Nanobody design against a Myxococcia DUF5666 domain-containing protein

Target sequence, possibly a single domain of the protein: MMRRLLVPLAALALTAACAKGATTAGPAKLRAVDYHPLAIGNQWTYAGRMLGQPVEKTITIQGMKEGFFADDANGLLKVDVEGLRDEKRYLLREPIMVGKTWSAVVSVASTERFEIADVGFTANTPAGSFHDCVLVRATNRADAERSLRSEWTFAPNVGIVRISITAVVNGREIPQGSLLELTSYKLAVPKP

Starting nanobody, numbered sequentially rather than by an antibody scheme: EVQLQASGGGLVQAGGSLRLSCAASGRLSDRYVMAWFRQAPGKEREFVTAINWGNGDTSYTDSVKGRFTISRDNAKNTVYLEMNSLKPEDTAVYYCATGEAYLWWEPYTSEKYDYWGQGTQVTVSS

This is the structural model for those sequences.
């Protein structure tokens, strides 16, 4: 008689273990290289508002410069064993987990501080729904009362799908922030 | 280590034109962006336009598109702002600024401009 209660508990434990096994046995761990494909001809188009100004911008990787992929907006990006970076800072740094922090000196008097703020979420953009996203939050303190918070969302096998920039004054977000979202992208077919 | 000198402001009637200049000291690398900001009395300073020093890419706030043109002269270390079809709403102190940009969204971010010129007054009468 007591075996029926133990079977539900054992079945619950097996179900929980199967659920935990399914969540822990998910896709292979993604690396920084998986979050921003870099190849000549890769292209991303963003639209939205930047500080109240409508923006539409298309970024195309056109070549290589000094080991970086060079785009048509004067950007340089590469991926190494530590993450995705430009000349100044990592935009995404390993290990890719919530609470990972790093910093960089980005101008004469400015240090940016970075955090992986979220992983494994879905981002909905005009370009589509993107799963398994990663959110990086960058903070640049302008003075004792004012800081700038920049956030960018990476989607696996796509790149950056959302950029938001918000001023924070005395701990309060200012409503006139900036938001750009991916509207389309094209990944070039690698040549053999 | 960069000094900026803005000039060319003045009083003009609505519908008129002005040309602003911003001369930079020293050599600017291709990482620099030159921008114009403006501040009307009692308002926050706002972005107007920018030009990437290296590749000449430009950006404009919507309210000036088709009326204002930014250009550069690399040999003179100078940017120009041609302002046409001026409106009373364009009345402001105009500031030029420069800084290094490494991410394509950084030119829109005022915190990335390390060097600022003194303003030049533009007044558009009705």
């Amino acid at each position: 008689m007591m075996r029926r209660l133990l079977v539900p508990l054992a079945a619950l434990a097996l179900t929980a273990a199967c659920a935990k096994g399914a969540t822990t046995a998910g896709p292979a761990k993604l690396r920084a290289v998986d979050y921003h494909p870099l190849a000549i001809g890769n292209q991303w188009t963003y639209a939205g508002r930047m500080l109240g100004q409508p923006v539409e911008k298309t970024i195309t990787i056109q070549g290589m410069k000094e080991g970086f992929f060079a785009d048509d907006a004067n950007g340089l990006l590469k991926v190494d064993v530590e993450g995705l970076r430009d000349e100044k800072r990592y935009l995404l740094r390993e290990p890719i987990m919530v609470g990972k922090t790093w910093s960089a000196v980005v101008s004469v008097a400015s240090t940016e501080r970075f955090e992986i703020a979220d992983v494994g979420f879905t981002a909905n953009t005009p370009a589509g729904s993107f799963h398994d996203c990663v959110l990086v939050r960058a903070t640049n303190r302008a003075d004792a009362e004012r800081s700038l918070r920049s956030e960018w969302t990476f989607a696996p096998n796509v790149g950056i799908v959302r950029i938001s920039i918000t001023a924070v004054v005395n701990g309060r977000e200012i409503p006139q922030g900036s938001l750009l979202e991916l509207t389309s992208y094209k990944l070039a077919v690698p040549k053999p | 280590e960069v000094q900026l000198q803005a000039s060319g402001g003045g009083l003009v009637q609505a519908g008129g034109s002005l040309r602003l200049s911003c001369a930079a000291s020293g050599r600017l690398s291709d990482r620099y962006v030159m921008a114009w900001f403006r501040q009307a009395p009692g308002k926050e300073r706002e972005f107007v336009t920018a030009i990437n020093w290296g590749n000449g890419d430009t950006s404009y706030t919507d309210s000036v598109k088709g009326r204002f043109t930014i250009s550069r002269d690399n040999a003179k270390n100078t940017v120009y702002l041609e302002m046409n079809s001026l409106k009373p709403e364009d009345t402001a102190v105009y500031y030029c600024a420069t800084g290094e940009a490494y991410l394509w969204w950084e030119p829109y971010t005022s915190e990335k401009y390390d060097y600022w010129g003194q303003g030049t007054q533009v007044t558009v009468s009705s």

All structures and binding outcomes described here were computed, and none was measured.

1. N52A + D57S + A101L was predicted to impair binding severely relative to the starting design, the initial reference. In CDR2, Asn52 and Asp57 had only grazed the target's Asn74 and Asp72, while Ala101 in CDR3 had no lasting contact. The candidate adopted a different pose, with Ser57 against the target's Leu51 and Gln53, and Ala52 and Leu101 just reaching its Leu51 and Met50. No one substitution could be blamed.

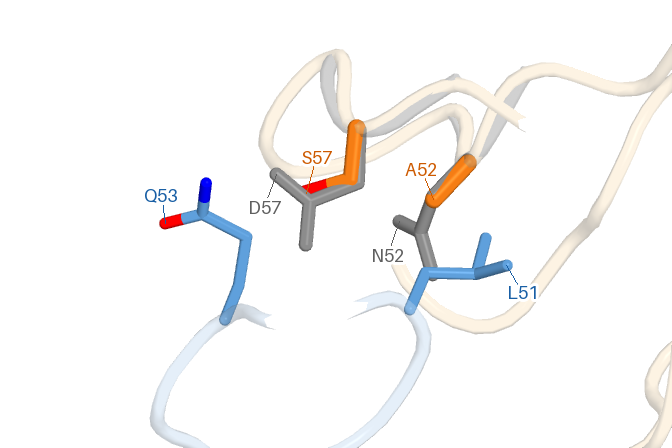
D57S and N52A near the target's Leu51 and Gln53, with the old binder laid onto the new pose (old side chains gray, new ones orange, target residues blue). The close-ups each come from a single predicted structure, whose polar contacts are dashed; only those that persist from model to model count as bonds in the text.

2. Y108G ranked far lower than the reference. Tyr108 in CDR3 had rested on the target's Met50 and Val55, and with glycine the binder could not be placed reliably. The ring probably mattered as a cover for these hydrophobic residues, though glycine may also have loosened the loop.

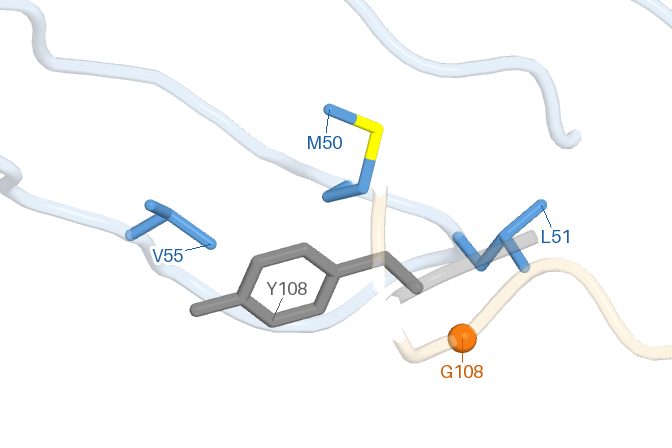
Y108G laid onto the earlier pose, beside the target's Met50, Leu51 and Val55.

3. For Y102D + Y108T, the prediction was much weaker binding. The CDR3 tyrosines had lain against the target's Glu87 and Lys88 (Tyr102) and its Met50 and Val55 (Tyr108), and no dependable pose remained. Both replacements were short and polar, and aspartate would have brought negative charge toward Glu87, so either could have contributed.

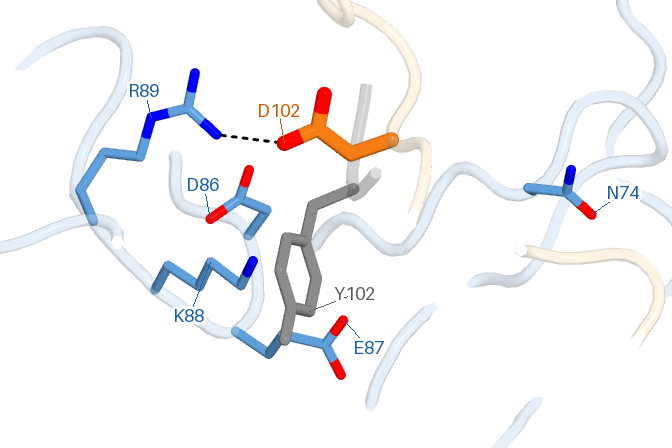
Y102D with the target's Asp86, Glu87, Lys88 and Arg89.

4. N55D + Y102R + E111L ranked about level with the reference, which was kept. Arg102 retained the tyrosine's contacts with the target's Glu87 and Lys88, reached Asp86, and formed a salt bridge to Glu87 and a hydrogen bond to the Val106 backbone, but sat near the like charge of Lys88. Leu111 in CDR3 stayed against the target's Leu148 while giving up the glutamate's salt bridge to Arg146. Asp55 in CDR2, like the asparagine before it, only skimmed the target around Asn74. Gains and losses may have cancelled.

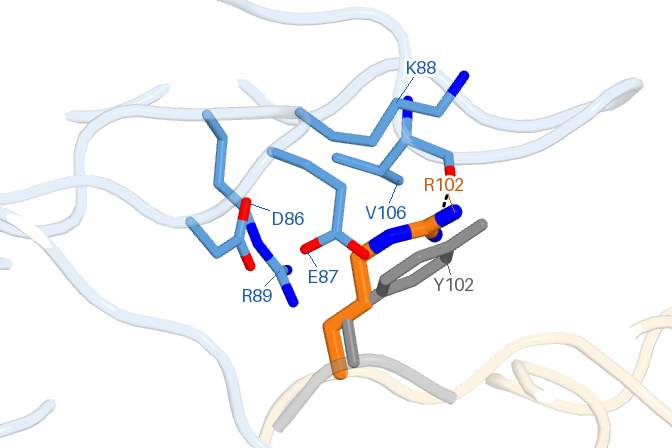
Y102R among the target's Asp86, Glu87, Lys88, Arg89 and Val106.

5. Y102M + E106W was predicted to impair binding greatly. It removed both the ring lying against the target's Glu87 and Lys88 and the CDR3 glutamate that formed a salt bridge with its Arg89. The resulting pose was too uncertain to show which loss mattered more.

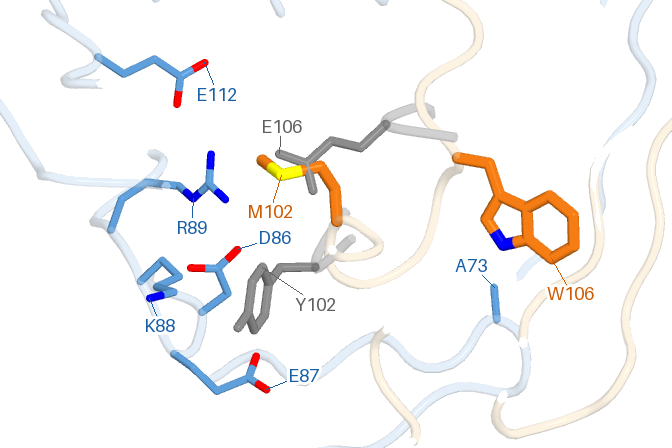
Y102M and E106W laid onto the earlier pose, near the target's Glu87, Lys88, Arg89 and Glu112.

6. Y102Q + L103Y + E106Y fell far below the reference. Gln102 met the target's Asp86 instead of Glu87 and Lys88. Leu103 had lain against the target's Arg89 and Leu91, whereas Tyr103 touched Leu77 and Leu91 and hydrogen-bonded to Asp86. Tyr106 could not maintain the salt bridge to the target's Arg89. The binder's Trp104 also left the target's Ile163, and framework contacts with its Gln53 and Pro54 disappeared, suggesting a disturbance that the new contacts did not repay.

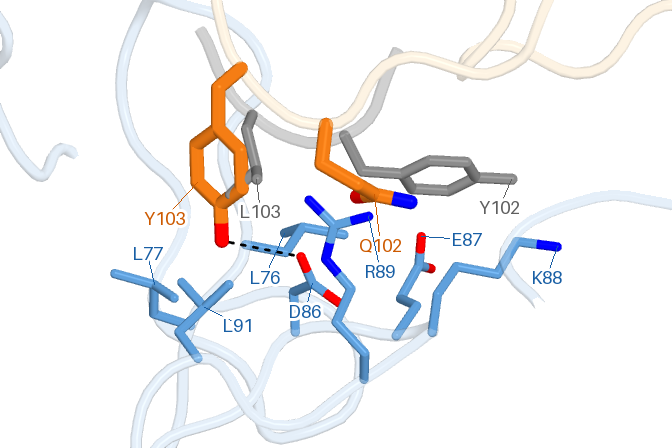
Y102Q and L103Y beside the target's Leu77, Asp86, Glu87, Lys88, Arg89 and Leu91.

7. L103I left predicted binding essentially unchanged and was not adopted. Isoleucine lay against the target's Arg89 and Leu91 just as leucine had, and the binder's Thr109 picked up the target's Ile165. This CDR3 site appeared to accept either aliphatic shape.

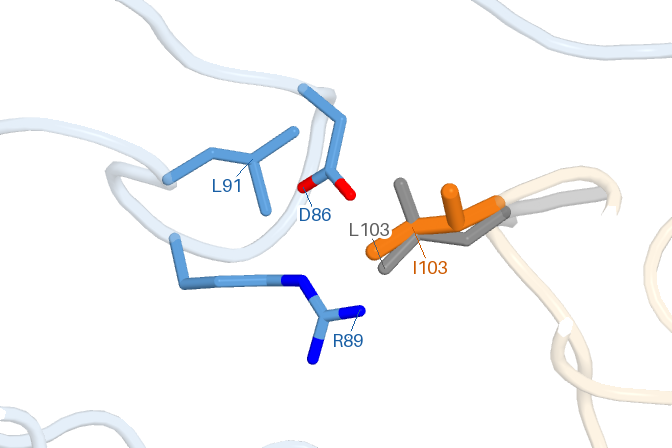
L103I with the target's Asp86, Arg89 and Leu91.

8. With W105Y + Y113P, the ranking dropped steeply and the pose became unreliable. Trp105 in CDR3 had nestled against the target's Trp152, Ile160 and Ile163, a hydrophobic patch that a smaller, more polar tyrosine might fill poorly. Tyr113 had no persistent target contact, but proline could have distorted the loop, so the cause remained open.

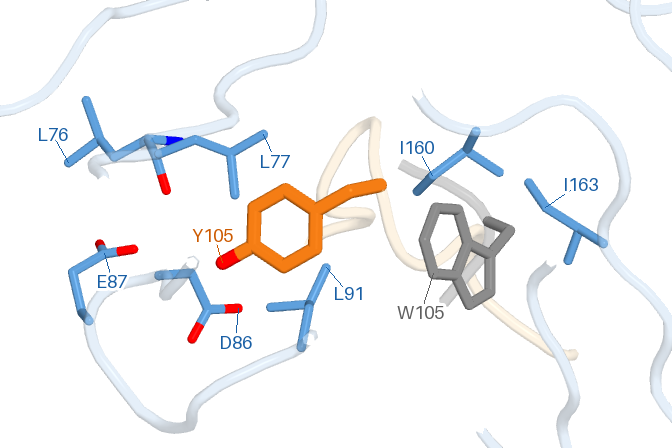
W105Y laid onto the earlier pose, near the target's Leu91, Ile160 and Ile163.

9. A101L was predicted to improve binding and became the reference. Neither alanine nor leucine held a lasting contact with the target. Further along CDR3, however, Glu111 gained contact with the target's Ala142, and Lys112 a hydrogen bond to its Asn140. Leucine may have acted indirectly by settling the loop, a benefit hidden in candidate 1, where it came with CDR2 substitutions.

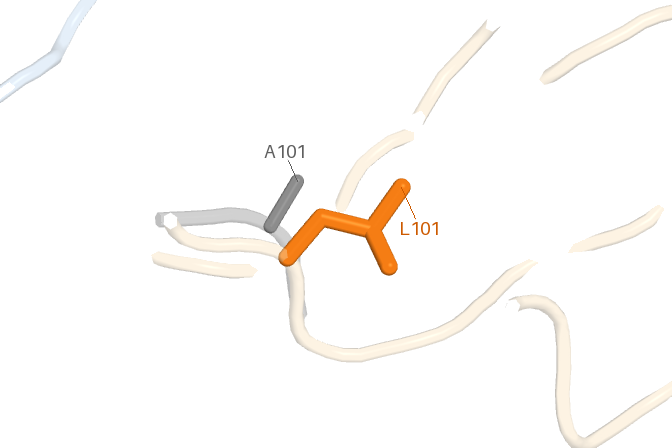
A101L, with no target residue close enough to be drawn.

10. S59G + E106W + K112E ranked far lower than the new reference. The pose shifted, and Trp106 lay against the target's Leu51, whereas the glutamate had paired with its Arg89. Reversing the charge of the binder's Lys112 removed a salt bridge to the target's Glu112, although contacts with Asn140 and Leu148 survived. Gly59 in CDR2 lost only a faint contact with the target's Lys57. The binder's Tyr102 also left the target's Glu87 and Lys88. Losing the charge pairs plausibly helped displace the loop.

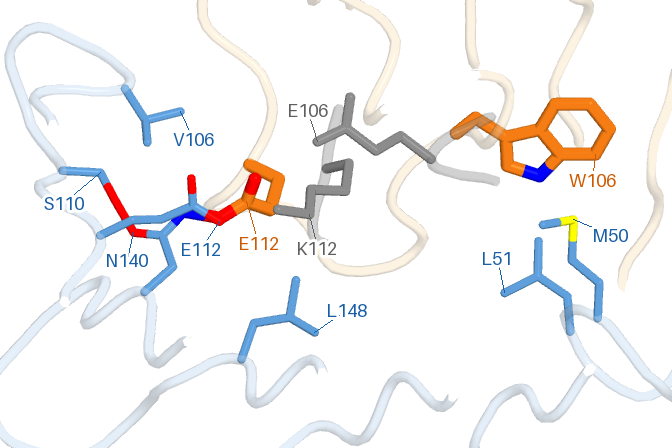
K112E and E106W with the target's Met50, Leu51, Glu112, Asn140 and Leu148.

11. Y102N was predicted to impair binding sharply. The binder took up another pose, in which Asn102 merely brushed the target's Met50 and Ala73, and the contacts with Glu87 and Lys88 were gone. This substitution isolated position 102 and suggested that a short polar side chain could not span the surface that tyrosine, or arginine in candidate 4, had covered.

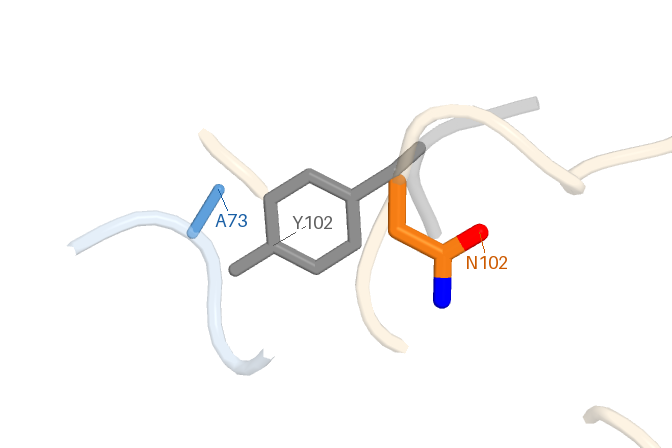
Y102N near the target's Ala73, with the old binder laid onto the new pose.

12. W105M + Y108F + E111Q ranked lower than the reference. Met105 touched the target's Met50 instead of the Trp152, Ile160 and Ile163 patch. Phe108 kept the target's Met50 but not Val55, and Gln111 kept its Ala142 and Leu148 but lost the salt bridge to Arg146. Leu103 and Trp104 also rearranged their contacts. Thinner hydrophobic coverage was a likely cause, though the substitutions were not separated.

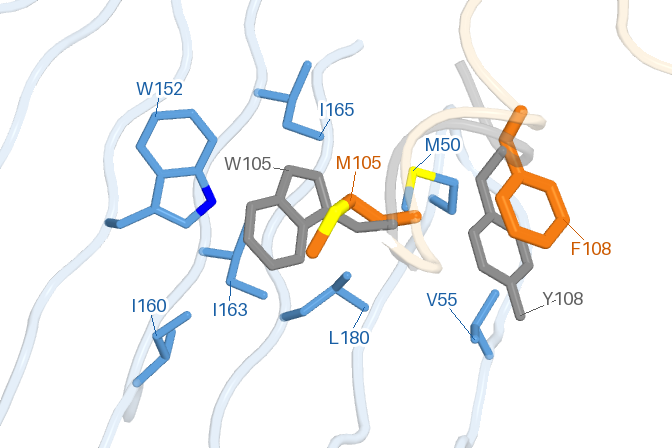
W105M and Y108F with the target's Met50, Val55, Trp152, Ile160 and Ile163.

13. A large predicted loss of binding followed R31Y + S59E + Y102S. Arg31 in CDR1 had formed a salt bridge with the target's Glu87 and a hydrogen bond to its Asn74 backbone. In the candidate's altered pose, Tyr31 and Ser102 made only glancing contact with the target's Glu56 and Met50, respectively, and Glu59 lay against its Leu51. Removing both Arg31 and Tyr102 probably released the hold on the target's Glu87 loop.

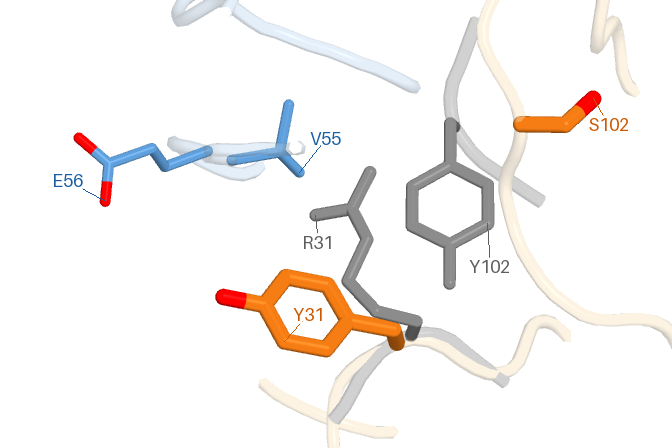
Y102S and R31Y with the target's Val55 and Glu56, the old binder laid onto the new pose.

14. R31H + Y102E + E111S ranked far lower and yielded no trustworthy pose. The substitutions took away the partners of the target's Glu87 (Arg31 and Tyr102) and Arg146 (Glu111). Glu102 might also have repelled Glu87, but without a reliable structure this remained an inference.

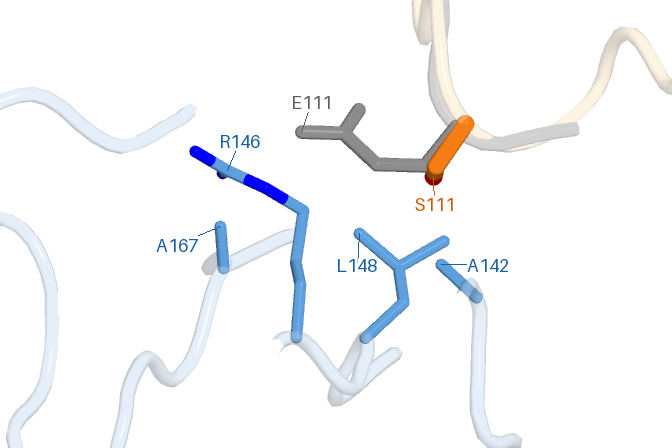
E111S laid onto the earlier pose, beside the target's Ala142, Arg146 and Leu148.

15. D57F + P107R ranked higher and replaced the reference. The binder's Asp57 had only skimmed the target's Asp72 and Ala73, while Phe57 rested on both and on the target's Lys57. In CDR3, Pro107 had lacked a lasting contact, but Arg107 hydrogen-bonded to the target's Ala73 backbone. The binder's Arg31 engaged the target's Asn74 more closely while losing its salt bridge to Glu87. A firmer hold around the target's Asp72–Asn74 could explain the gain, with either substitution contributing.

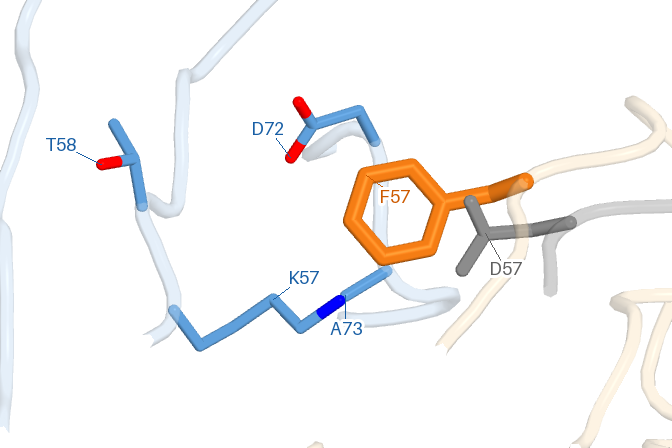
D57F beside the target's Lys57, Thr58, Asp72 and Ala73.

16. N52A + F57D + Y108W was predicted to improve binding further and was adopted. Ala52 stayed against the target's Asn74 but lost the asparagine's hydrogen bond to the Asp72 backbone. The restored Asp57 traded some of phenylalanine's surface contact for a salt bridge with the target's Lys57. Trp108 lay on the target's Met50 and Val55 as tyrosine had, perhaps covering them more fully. The binder's Asp30 and Asn55 gained backbone hydrogen bonds with the target's Asn74, and Arg31 regained its salt bridge to Glu87. Credit could not be divided, but Phe57 was evidently dispensable in this setting.

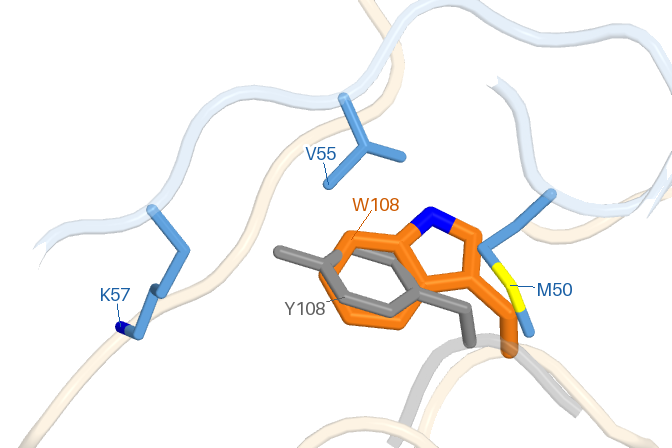
Y108W with the target's Met50, Val55 and Lys57.

The best design was candidate 16, which carried N52A + A101L + P107R + Y108W relative to the start. It ranked far higher than the starting design, and its interface was predicted with confidence.

Final sequence: EVQLQASGGGLVQAGGSLRLSCAASGRLSDRYVMAWFRQAPGKEREFVTAIAWGNGDTSYTDSVKGRFTISRDNAKNTVYLEMNSLKPEDTAVYYCATGELYLWWERWTSEKYDYWGQGTQVTVSS

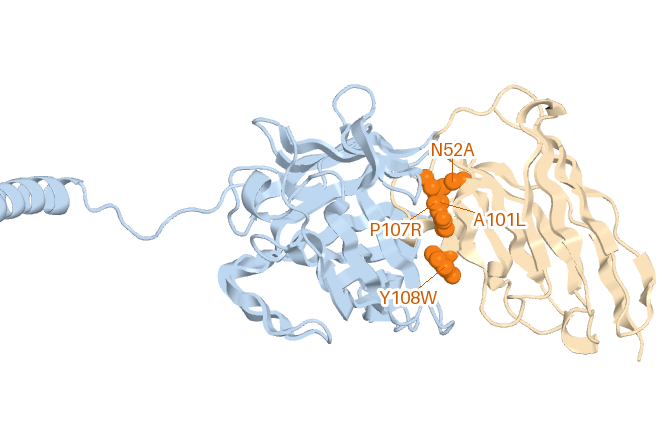
The whole final complex, with the target pale blue, the binder pale orange and the side chains that differ from the start as orange spheres.

Overall, the predictions favored a bulky, hydrophobic CDR3 laid across the target's strands. Trp104, never substituted, contacted the target's Tyr46, Ile59 and Leu180, and Trp105 covered its Trp152, Ile160 and Ile163. Position 108 did best with tyrosine or tryptophan over the target's Met50 and Val55, and position 103 took leucine or isoleucine against its Arg89 and Leu91. Position 102 favored tyrosine along the target's Asp86–Lys88 loop, with arginine tolerated in one combination. Leucine at 101 helped without steadily touching the target.

Around this core, the favored design paired the binder's Arg31 with the target's Glu87, Asp30 with Lys65, Asp57 with Lys57, Glu111 with Arg146 and Lys112 with Glu112. CDR1, CDR2 and Arg107 added hydrogen bonds along the target's Asp72–Asn74. The predictions argued most directly against glycine at binder position 108 and asparagine at 102. On evidence from combined substitutions only, they also disfavored other small or acidic residues at 102, replacing Arg31 or Trp105, aromatic residues at 106 and charge reversal at 112.